# Reading a basic, loop-rich site on a dehydratase: one antibody, changed one residue at a time

The most distinctive residue of this site is a lysine in a loop, and in the starting design both antibody chains reach it at once. It belongs to a 3-hydroxyacyl-ACP dehydratase from an unclassified member of the Desulfobacterales; enzymes of this family remove water from acyl intermediates during fatty acid synthesis. The binder is an antibody Fv, with its heavy chain called HC and its light chain LC. The structures here are predicted, and the binding outcomes are computed from them; nothing has been measured.

Target sequence: MHPLEQRIAAAMRDKPRIEPNGFVSGRFFFHKDFIGFSGHFPGYPILPACVQIASAFFLIRKTTPSGLFPTLLEKAKFILEIHPEDEVRIDCTRLPESGQEAWKAAVYSGKDLAATFHLTFQKAGGDHE

Starting design, HC then LC: VH: EVQLVQSGPELKKPGASVKVSCKASGYTFTSYNMNWVRQAPGQGLEWMGWIDTDTGKPTYADDFKGRFVFSLDTSVSTAYLQISSLKAEDTAVYYCEREDYRSNWGQGTLVTVSS VL: DIQVTQSPSSLSASVGDRVTITCITSTDDLTVFNWYQQKPGKVPKLLISGNTYLQPGVPSRFSGSGSGTDFTLTISSLQPEDVATYYCLQFDDTLDTFGQGTKVEIK

Predicted starting complex, target first:
């Protein structure tokens, strides 16, 4: 198990909302001592982009028990800084017209949109004849 | 200040029903889920389930599927626990709890079921 | 079906002693525990969230640790006001599970 993934799991506040139509949402609280702030940045802690992306993947993975492998990140916009102990919500929506498993993620700090990006995946064990 | 104020103690006979209320204040009610927890006299804590306060959808632990019903009235920021066909073993303190990074508990409601 | 085994069920220690309470879960998939303190006649109080994060106003002698299936609450130097029953709670995506509780007393 990846150490960052365990720390992301520990940062979830509520049960994730999972809907069968390709939606998953989770709420997170990143404590001031969360390892993702270490060195990012001294005196000025900001939630790293890689943590936001990993958190979205963590949520999306809950929708597909057989597993997903990320293949592409695109259309990323990081609009607002997210600081320690901000109330964070990540909403992930499946893109129905994609030929691949593609999702849009929206990251909120309180009510304000802080980031958006797209993740594309390949399904694990999908190598059937 | 976040507060969860529960209805008062109940004394019931077997076969009756009870409805415990949990009124929330100091926050946006639909932004946080509500847990229900039971503690029988002299026993440990038992997680009963939760209700999504935005959608109204309840989820129950296996031992609480059936006679236990969670509901809401969002117009008055109140969650409810209804227990039907009461049995003596339902005698317990029932807590509502808002789960988040700071966790807030109601004061508990004692339900006593005796003949 | 997640099972949580909390140990010991009770303990008695002297003021200043190091106290350790353990919860072991039946699952090793991304496990998250909270720790609660309940004093007699009181509602439970959250001490530690997310395995390791100390709540505001909780004394620094309390700490949480663990990984995999084994998680612990530690009181580094037991104080008289720490007499209480302690519970772990394991979170899952849809359901939570309390440990059985540990009564802590002073000798």
């Amino acid at each position: 198990m990846h150490p960052l993934e365990q720390r992301i799991a520990a940062a979830m506040r509520d049960k994730p909302r999972i809907e069968p139509n390709g939606f998953v949402s989770g709420r997170f609280f990143f404590h001031k001592d969360f390892i993702g702030f270490s060195g990012h940045f001294p005196g000025y802690p900001i939630l790293p982009a890689c943590v936001q992306i990993a958190s979205a993947f963590f949520l999306i993975r809950k929708t597909t028990p057989s597993g997903l492998f990320p293949t592409l990140l695109e259309k990323a916009k990081f609009i607002l800084e997210i600081h320690p102990e901000d109330e964070v919500r990540i909403d992930c929506t499946r893109l129905p017209e994609s030929g691949q498993e593609a999702w849009k993620a929206a990251v909120y700090s309180g009510k304000d949109l802080a980031a958006t990006f797209h993740l594309t995946f390949q399904k694990a064990g999908g190598d059937h004849e | 200040e976040v507060q969860l104020v529960q209805s008062g103690p109940e004394l019931k006979k077997p076969g009756a029903s009870v409805k415990v209320s949990c009124k929330a204040s100091g926050y946006t009610f639909t932004s946080y889920n509500m847990n229900w927890v039971r503690q029988a006299p002299g026993q440990g804590l038992e997680w009963m389930g939760w209700i999504d306060t935005d959608t109204g959808k309840p989820t129950y632990a296996d031992d609480f599927k059936g006679r236990f019903v969670f509901s809401l009235d969002t117009s008055v920021s109140t969650a409810y626990l209804q227990i039907s066909s009461l049995k003596a073993e339902d005698t317990a303190v029932y807590y509502c709890e808002r789960e988040d990074y700071r966790s807030n508990w109601g004061q508990g409601t004692l339900v006593t079921v005796s003949s | 079906d997640i099972q949580v085994t909390q140990s010991p069920s009770s303990l008695s220690a002297s003021v200043g002693d190091r106290v350790t309470i353990t919860c072991i879960t039946s699952t090793d998939d991304l496990t998250v525990f909270n720790w609660y303190q309940q004093k007699p006649g009181k509602v439970p109080k959250l001490l530690i969230s997310g395995n390791t994060y100390l709540q505001p106003g909780v004394p620094s002698r309390f700490s949480g640790s663990g990984s995999g299936t084994d998680f612990t609450l530690t009181i580094s130097s037991l104080q008289p006001e720490d007499v209480a029953t302690y519970y772990c709670l394991q979170f899952d995506d849809t359901l939570d599970t309390f440990g059985q509780g540990t009564k802590v007393e002073i000798k």

Numbering runs sequentially along each chain, so it may differ from the usual antibody schemes. The lysine is K15. In the starting design, HC W50 packs against it, HC E99 and LC D96 form salt bridges with it, and the backbone of LC D92 hydrogen-bonds to it. Around it lie more basic residues (R13, R17, R27, K62), a patch with F29 and H31, and a helical stretch with E5, Q6, A9 and A10. HC mostly covers the arginines and F29, while LC covers the helix, H31 and K62.

## 1. HC D52N

D52 sits in CDR-H2, where it only grazes target R17; its neighbor HC D54 holds the salt bridge to that arginine. The change swaps an acid for its neutral amide. The D52N variant is built from the starting design, which is the first running best, and it is predicted to be the weaker binder, so the starting design stays. N52 still only skims R17. HC T30, N33 and T53 gain hydrogen bonds to R17, but the D54 salt bridge disappears, as do HC Y32's contacts with R13 and E87. A likely reason is that removing a negative charge beside an arginine costs more than the new hydrogen bonds return.

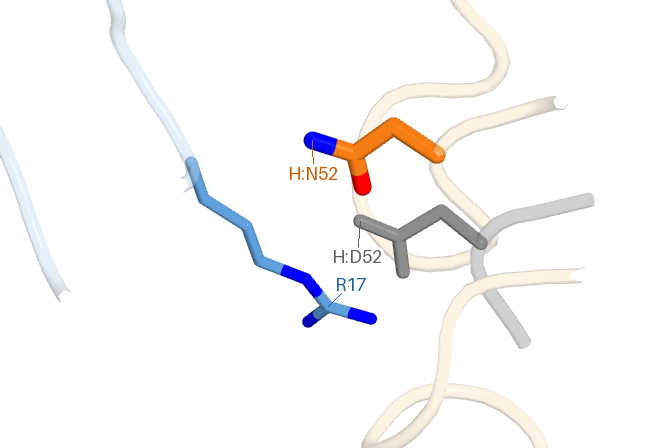
Close-up of HC D52N near target R17, with the old side chain in gray, the new one in orange and the target's residue in blue. The close-ups each come from a single predicted structure, whose polar contacts are dashed; only those that persist from model to model count as bonds in the text.

## 2. LC Y53Q

Y53 is in CDR-L2, and its ring packs on target H31. Glutamine is polar and has no ring. Annotation for the binder: Y53Q is predicted to make it bind the target much worse, and the running best is unchanged. The model does not place the new interface with confidence, so no replacement contacts can be read from it. The loss of an aromatic surface against H31 is the probable cause.

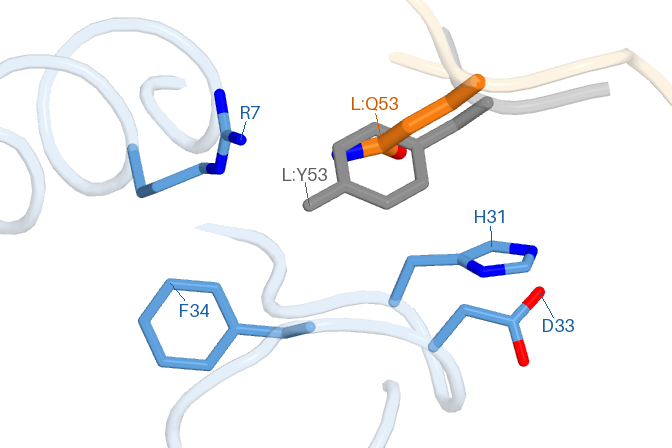
Close-up of LC Y53Q, with target residues R7, H31, D33 and F34 drawn.

## 3. LC L30M

L30, in CDR-L1, packs on target M1 and E5 at the edge of the helical stretch. Methionine is also hydrophobic and of similar size, but its side chain is unbranched and more flexible. L30M in the binder, when compared with the running best, is predicted to produce far looser binding, and the candidate is set aside. Its pose is too uncertain to show what M30 would touch. The old contacts alone do not explain so large a drop from so mild a change, though the difference in shape may contribute.

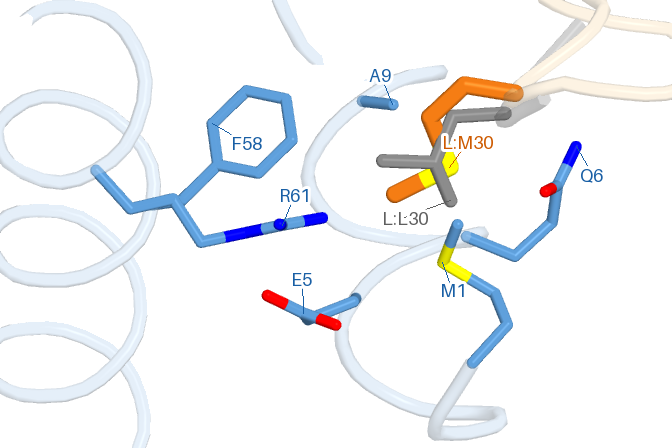
Close-up of LC L30M, with target residues M1, E5, Q6, A9, F58 and R61 drawn.

## 4. LC L30F

The same leucine, with the same contacts to M1 and E5, now becomes phenylalanine, which is larger, flat and aromatic. When L30F is applied, contact with the target should weaken severely, according to the prediction, and the running best stands. Again the interface is not modelled confidently enough to list new contacts. The extra bulk may fit poorly here; being hydrophobic is evidently not sufficient in these predictions.

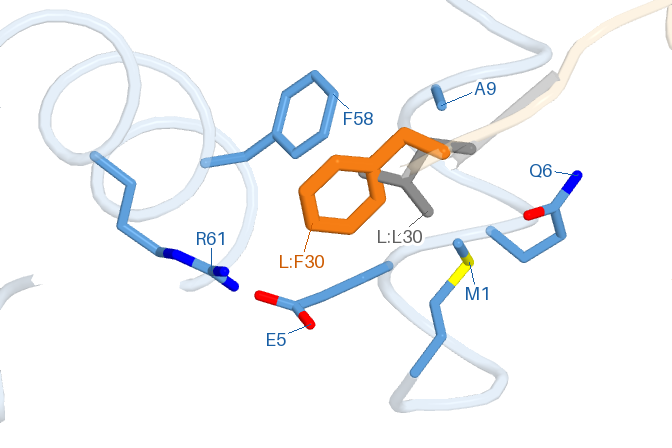
Close-up of LC L30F, with target residues M1, E5, Q6, A9, F58 and R61 drawn.

## 5. LC L30G

Here L30 loses its side chain altogether, and with it the means of packing on M1 and E5. The L30G variant was built from the running best, and toward the target it is predicted to be much the weaker binder, so nothing is carried forward. No reliable placement emerges for G30. The simplest inference is that the hydrophobic surface is missed, since glycine offers nothing to replace it.

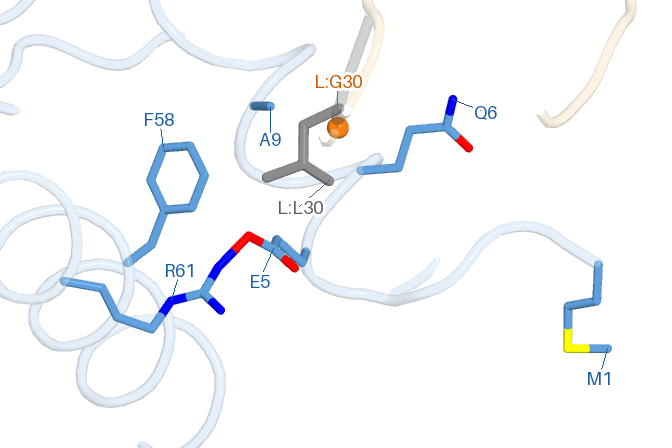
Close-up of LC L30G, with target residues M1, E5, Q6, A9, F58 and R61 drawn.

## 6. HC S31D

S31 lies in CDR-H1, where its backbone hydrogen-bonds to target R27. The change puts an acid in place of a small, neutral side chain. Annotation for the binder: S31D is predicted to make it bind the target better, and this candidate becomes the running best. The backbone of D31 now hydrogen-bonds to both R13 and R27, and the residue forms a salt bridge with K111. On the other chain, LC F91 gains packing on D14 and K15. A negative charge suits such a basic neighborhood, which probably accounts for part of the gain.

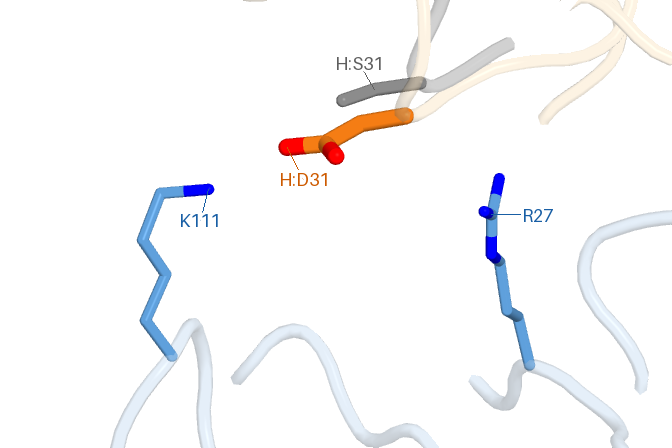
Close-up of HC S31D, with target residues R27 and K111 drawn.

## 7. LC L54Y

Working now from the design that carries HC S31D, this candidate alters L54 in CDR-L2, which makes only slight contact with target H31. Tyrosine is larger and brings a hydroxyl. L54Y in the binder, when compared with the running best, is predicted to produce far looser binding, and it is not kept. The new side chain has no dependable position in the model. So slight an original contact does not explain the size of the loss; the added bulk is one possibility.

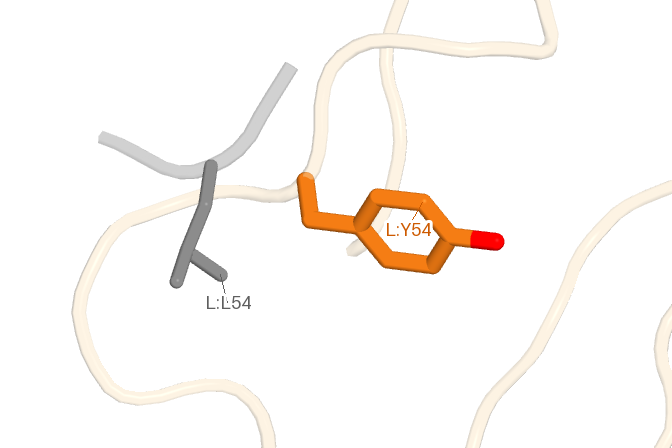
Close-up of LC L54Y, where no target residue is close enough to be drawn.

## 8. LC D92E

D92 is in CDR-L3, and its backbone hydrogen-bonds to K15. Glutamate keeps the negative charge and lengthens the side chain. When D92E is applied, contact with the target should persist essentially unchanged, by prediction, and the running best stays as it was. The backbone of E92 makes the same hydrogen bond to K15. That fits the result: the charge and the recorded contact both survive.

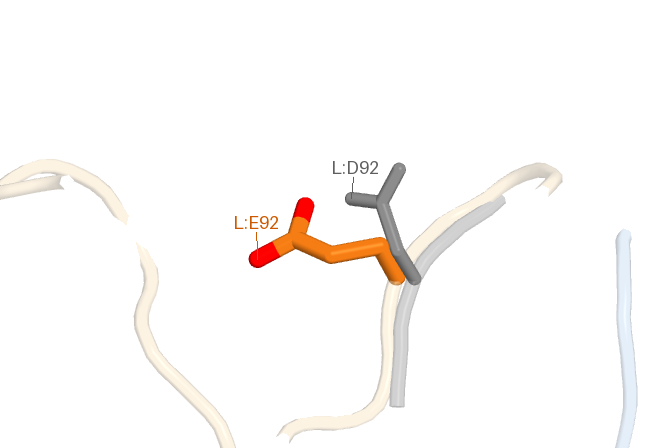
Close-up of LC D92E, where no target residue is close enough to be drawn.

## 9. HC W50Y

W50, in CDR-H2, lays its large aromatic side chain against K15. Tyrosine is smaller but still aromatic. The W50Y variant was built from the running best, and toward the target it is predicted to be neither clearly stronger nor clearly weaker, so it does not replace its parent. Y50 also packs on K15. An aromatic ring beside a lysine's positive charge is a favorable pairing, and either residue seems able to supply it.

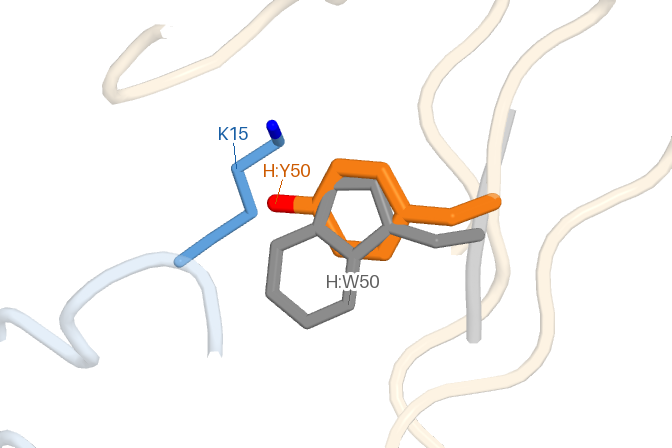
Close-up of HC W50Y, with target residue K15 drawn.

## 10. LC G50A

G50 sits in CDR-L2 and just brushes target A10. Alanine adds a single methyl group. Annotation for the binder: G50A is predicted to make it bind the target much worse, and the running best is retained. The model gives no trustworthy position for A50. Glycine is the smallest residue and the most flexible in its backbone, so even a methyl group may be unwelcome here, although the contacts themselves do not show why.

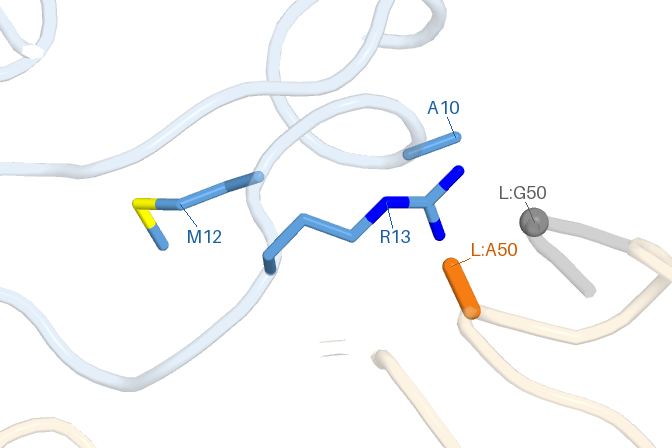
Close-up of LC G50A, with target residues A10, M12 and R13 drawn.

## 11. LC D96T

D96 is in CDR-L3 and forms a salt bridge with K15. Threonine is polar but uncharged. D96T in the binder, when compared with the running best, is predicted to produce far looser binding, and the change is dropped. The interface can no longer be modelled with confidence. Threonine cannot form a salt bridge, so the lost charge opposite K15 is the likely reason.

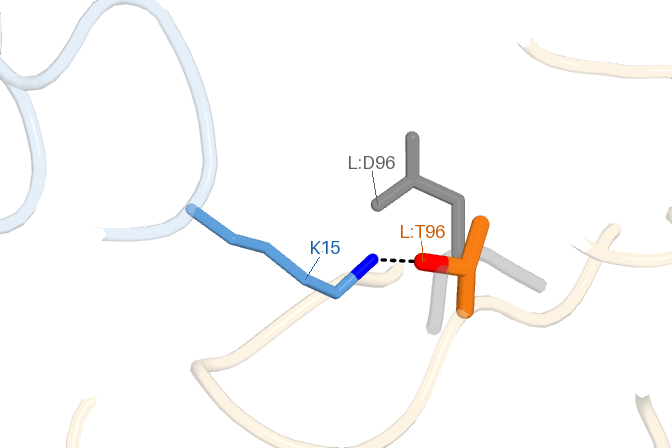
Close-up of LC D96T, with target residue K15 drawn.

## 12. LC N51S

N51, in CDR-L2, makes only marginal contact with target Q6. Serine is smaller and lacks the amide. When N51S is applied, contact with the target should weaken greatly, according to the prediction, and the running best remains. No confident contacts can be assigned to S51. The original touch on Q6 is too slight to explain such a large effect, and the cause stays open.

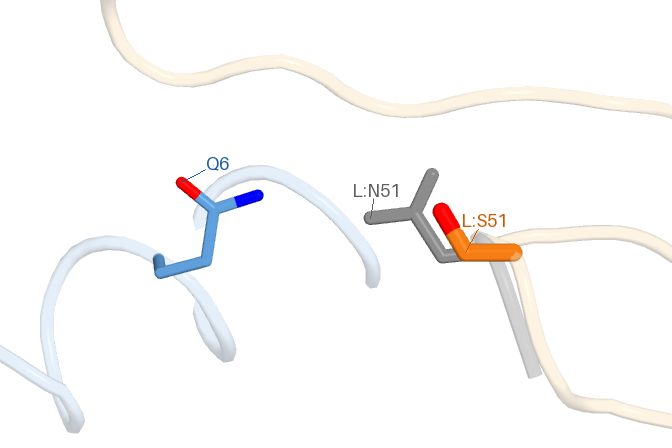
Close-up of LC N51S, with target residue Q6 drawn.

## 13. HC Y32G

Y32 is in CDR-H1. In the running best it packs on R13 and hydrogen-bonds to R13 and E87, and glycine removes the whole side chain. The Y32G variant was built from the running best, and toward the target it is predicted to bind about equally well, so the parent is kept. G32 merely grazes D14 and R27. HC R98 also ends up close to R13, an unfavorable pairing of like charges, while LC L30 gains packing on F58. That new hydrophobic contact may offset part of what is lost.

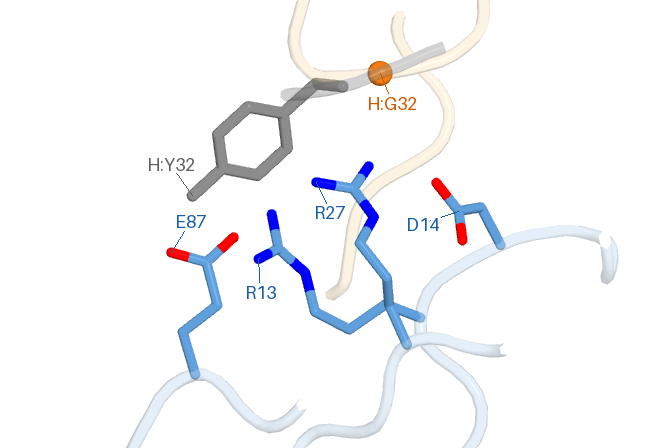
Close-up of HC Y32G, with target residues R13, D14, R27 and E87 drawn.

## 14. LC D92Y

D92 returns, with its backbone hydrogen bond to K15, and this time an uncharged aromatic residue takes its place. Annotation for the binder: D92Y is predicted to make it bind the target much worse, and the running best is unchanged. The placement of Y92 is unreliable. Tyrosine is bulkier than the acid and carries no negative charge to set near K15; either difference could matter, and the model does not separate them.

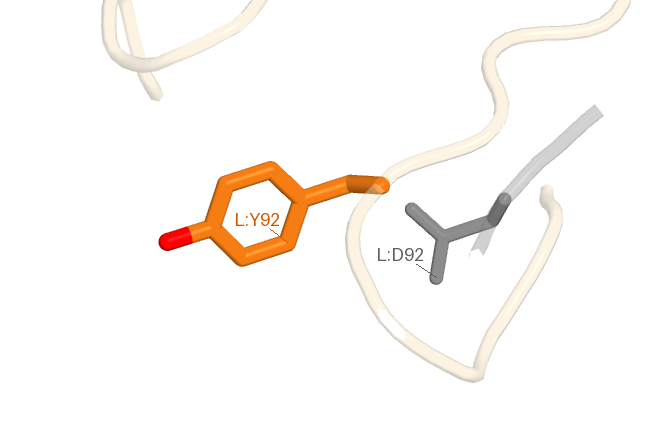
Close-up of LC D92Y, where no target residue is close enough to be drawn.

## 15. LC G50E

G50, which barely meets A10, is now replaced by a long, negatively charged side chain. G50E in the binder, when compared with the running best, is predicted to produce far looser binding, and it goes no further. E50 has no confident position in the model. The charge might have been expected to suit nearby R7, but the size of the side chain is the more probable problem.

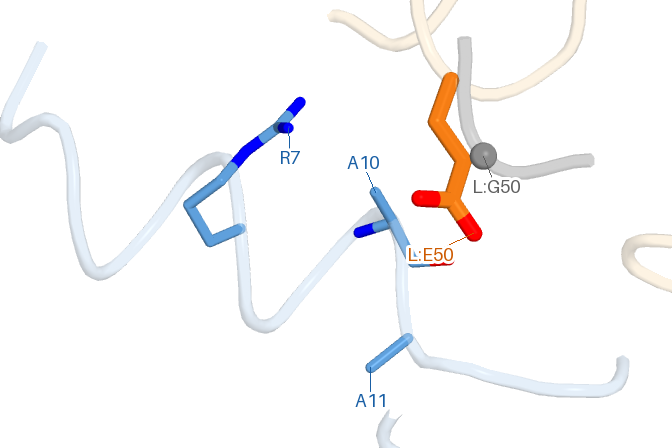
Close-up of LC G50E, with target residues R7, A10 and A11 drawn.

## 16. LC T52E

T52, in CDR-L2, has no steady contact with the target. The change gives it a longer, acidic side chain. When T52E is applied, contact with the target should strengthen, according to the prediction, and this candidate becomes the running best. E52 forms a salt bridge with R7, a natural pairing of opposite charges and the likely source of some of the gain. On the other chain, HC D52 now forms a salt bridge with R17 and HC Y101 packs on R13, so the benefit may not be purely local.

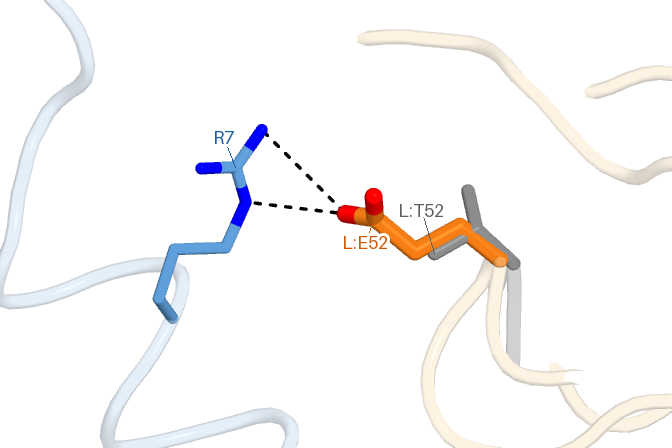
Close-up of LC T52E, with target residue R7 drawn.

## The final design

The overall best carries two changes, HC S31D and LC T52E, and is predicted to bind far better than the starting design.

Final design, HC then LC: VH: EVQLVQSGPELKKPGASVKVSCKASGYTFTDYNMNWVRQAPGQGLEWMGWIDTDTGKPTYADDFKGRFVFSLDTSVSTAYLQISSLKAEDTAVYYCEREDYRSNWGQGTLVTVSS VL: DIQVTQSPSSLSASVGDRVTITCITSTDDLTVFNWYQQKPGKVPKLLISGNEYLQPGVPSRFSGSGSGTDFTLTISSLQPEDVATYYCLQFDDTLDTFGQGTKVEIK

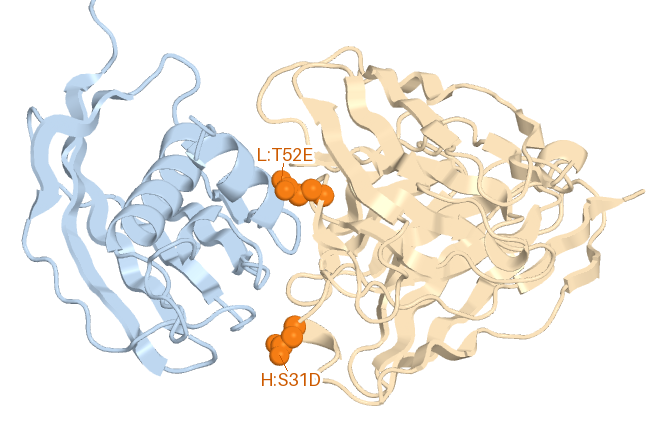
The whole final complex, with the target in pale blue, the binder in pale orange and the side chains that differ from the start as orange spheres.

## What this target wants from a binder

The predictions favor negative charge set against the target's basic residues. K15 is the center: in the final model HC E99 and LC D96 form salt bridges with it, and neutral threonine at LC 96 fares far worse. HC D52 and D54 both pair with R17, and losing the acid at HC 52 is also predicted to hurt. LC E52 answers R7, and LC D93 answers K62. At HC 31 an acid is favored over serine, although its salt bridge with K111 is absent from the final model, where the backbone hydrogen bonds to R13 and R27 remain.

Aromatic residues matter where they have something to cover. HC 50 accepts tryptophan or tyrosine against K15. LC Y53 packs on H31, D33 and F34, and glutamine is a poor substitute. HC Y101 covers R13 and F29. HC Y32 appears more dispensable, since glycine there is predicted to do about as well.

The light chain's first two loops tolerate little. LC 30 wants leucine itself, facing E5, Q6 and F58; methionine, phenylalanine and glycine all fail badly in the predictions. LC 50 is best left as glycine, since both a small and a large side chain are strongly disfavored. LC N51 and L54 are also best kept, though the contacts do not say why. At LC 92 either acid serves, while tyrosine does not.

For a new design, the predictions favor keeping the acids around K15 and R17, preserving LC L30 and G50, and looking for positions without a steady contact that lie within reach of an unpaired arginine or lysine. They advise against neutralizing acids that face basic residues and against adding bulk to CDR-L2 where the chain passes close to the helix.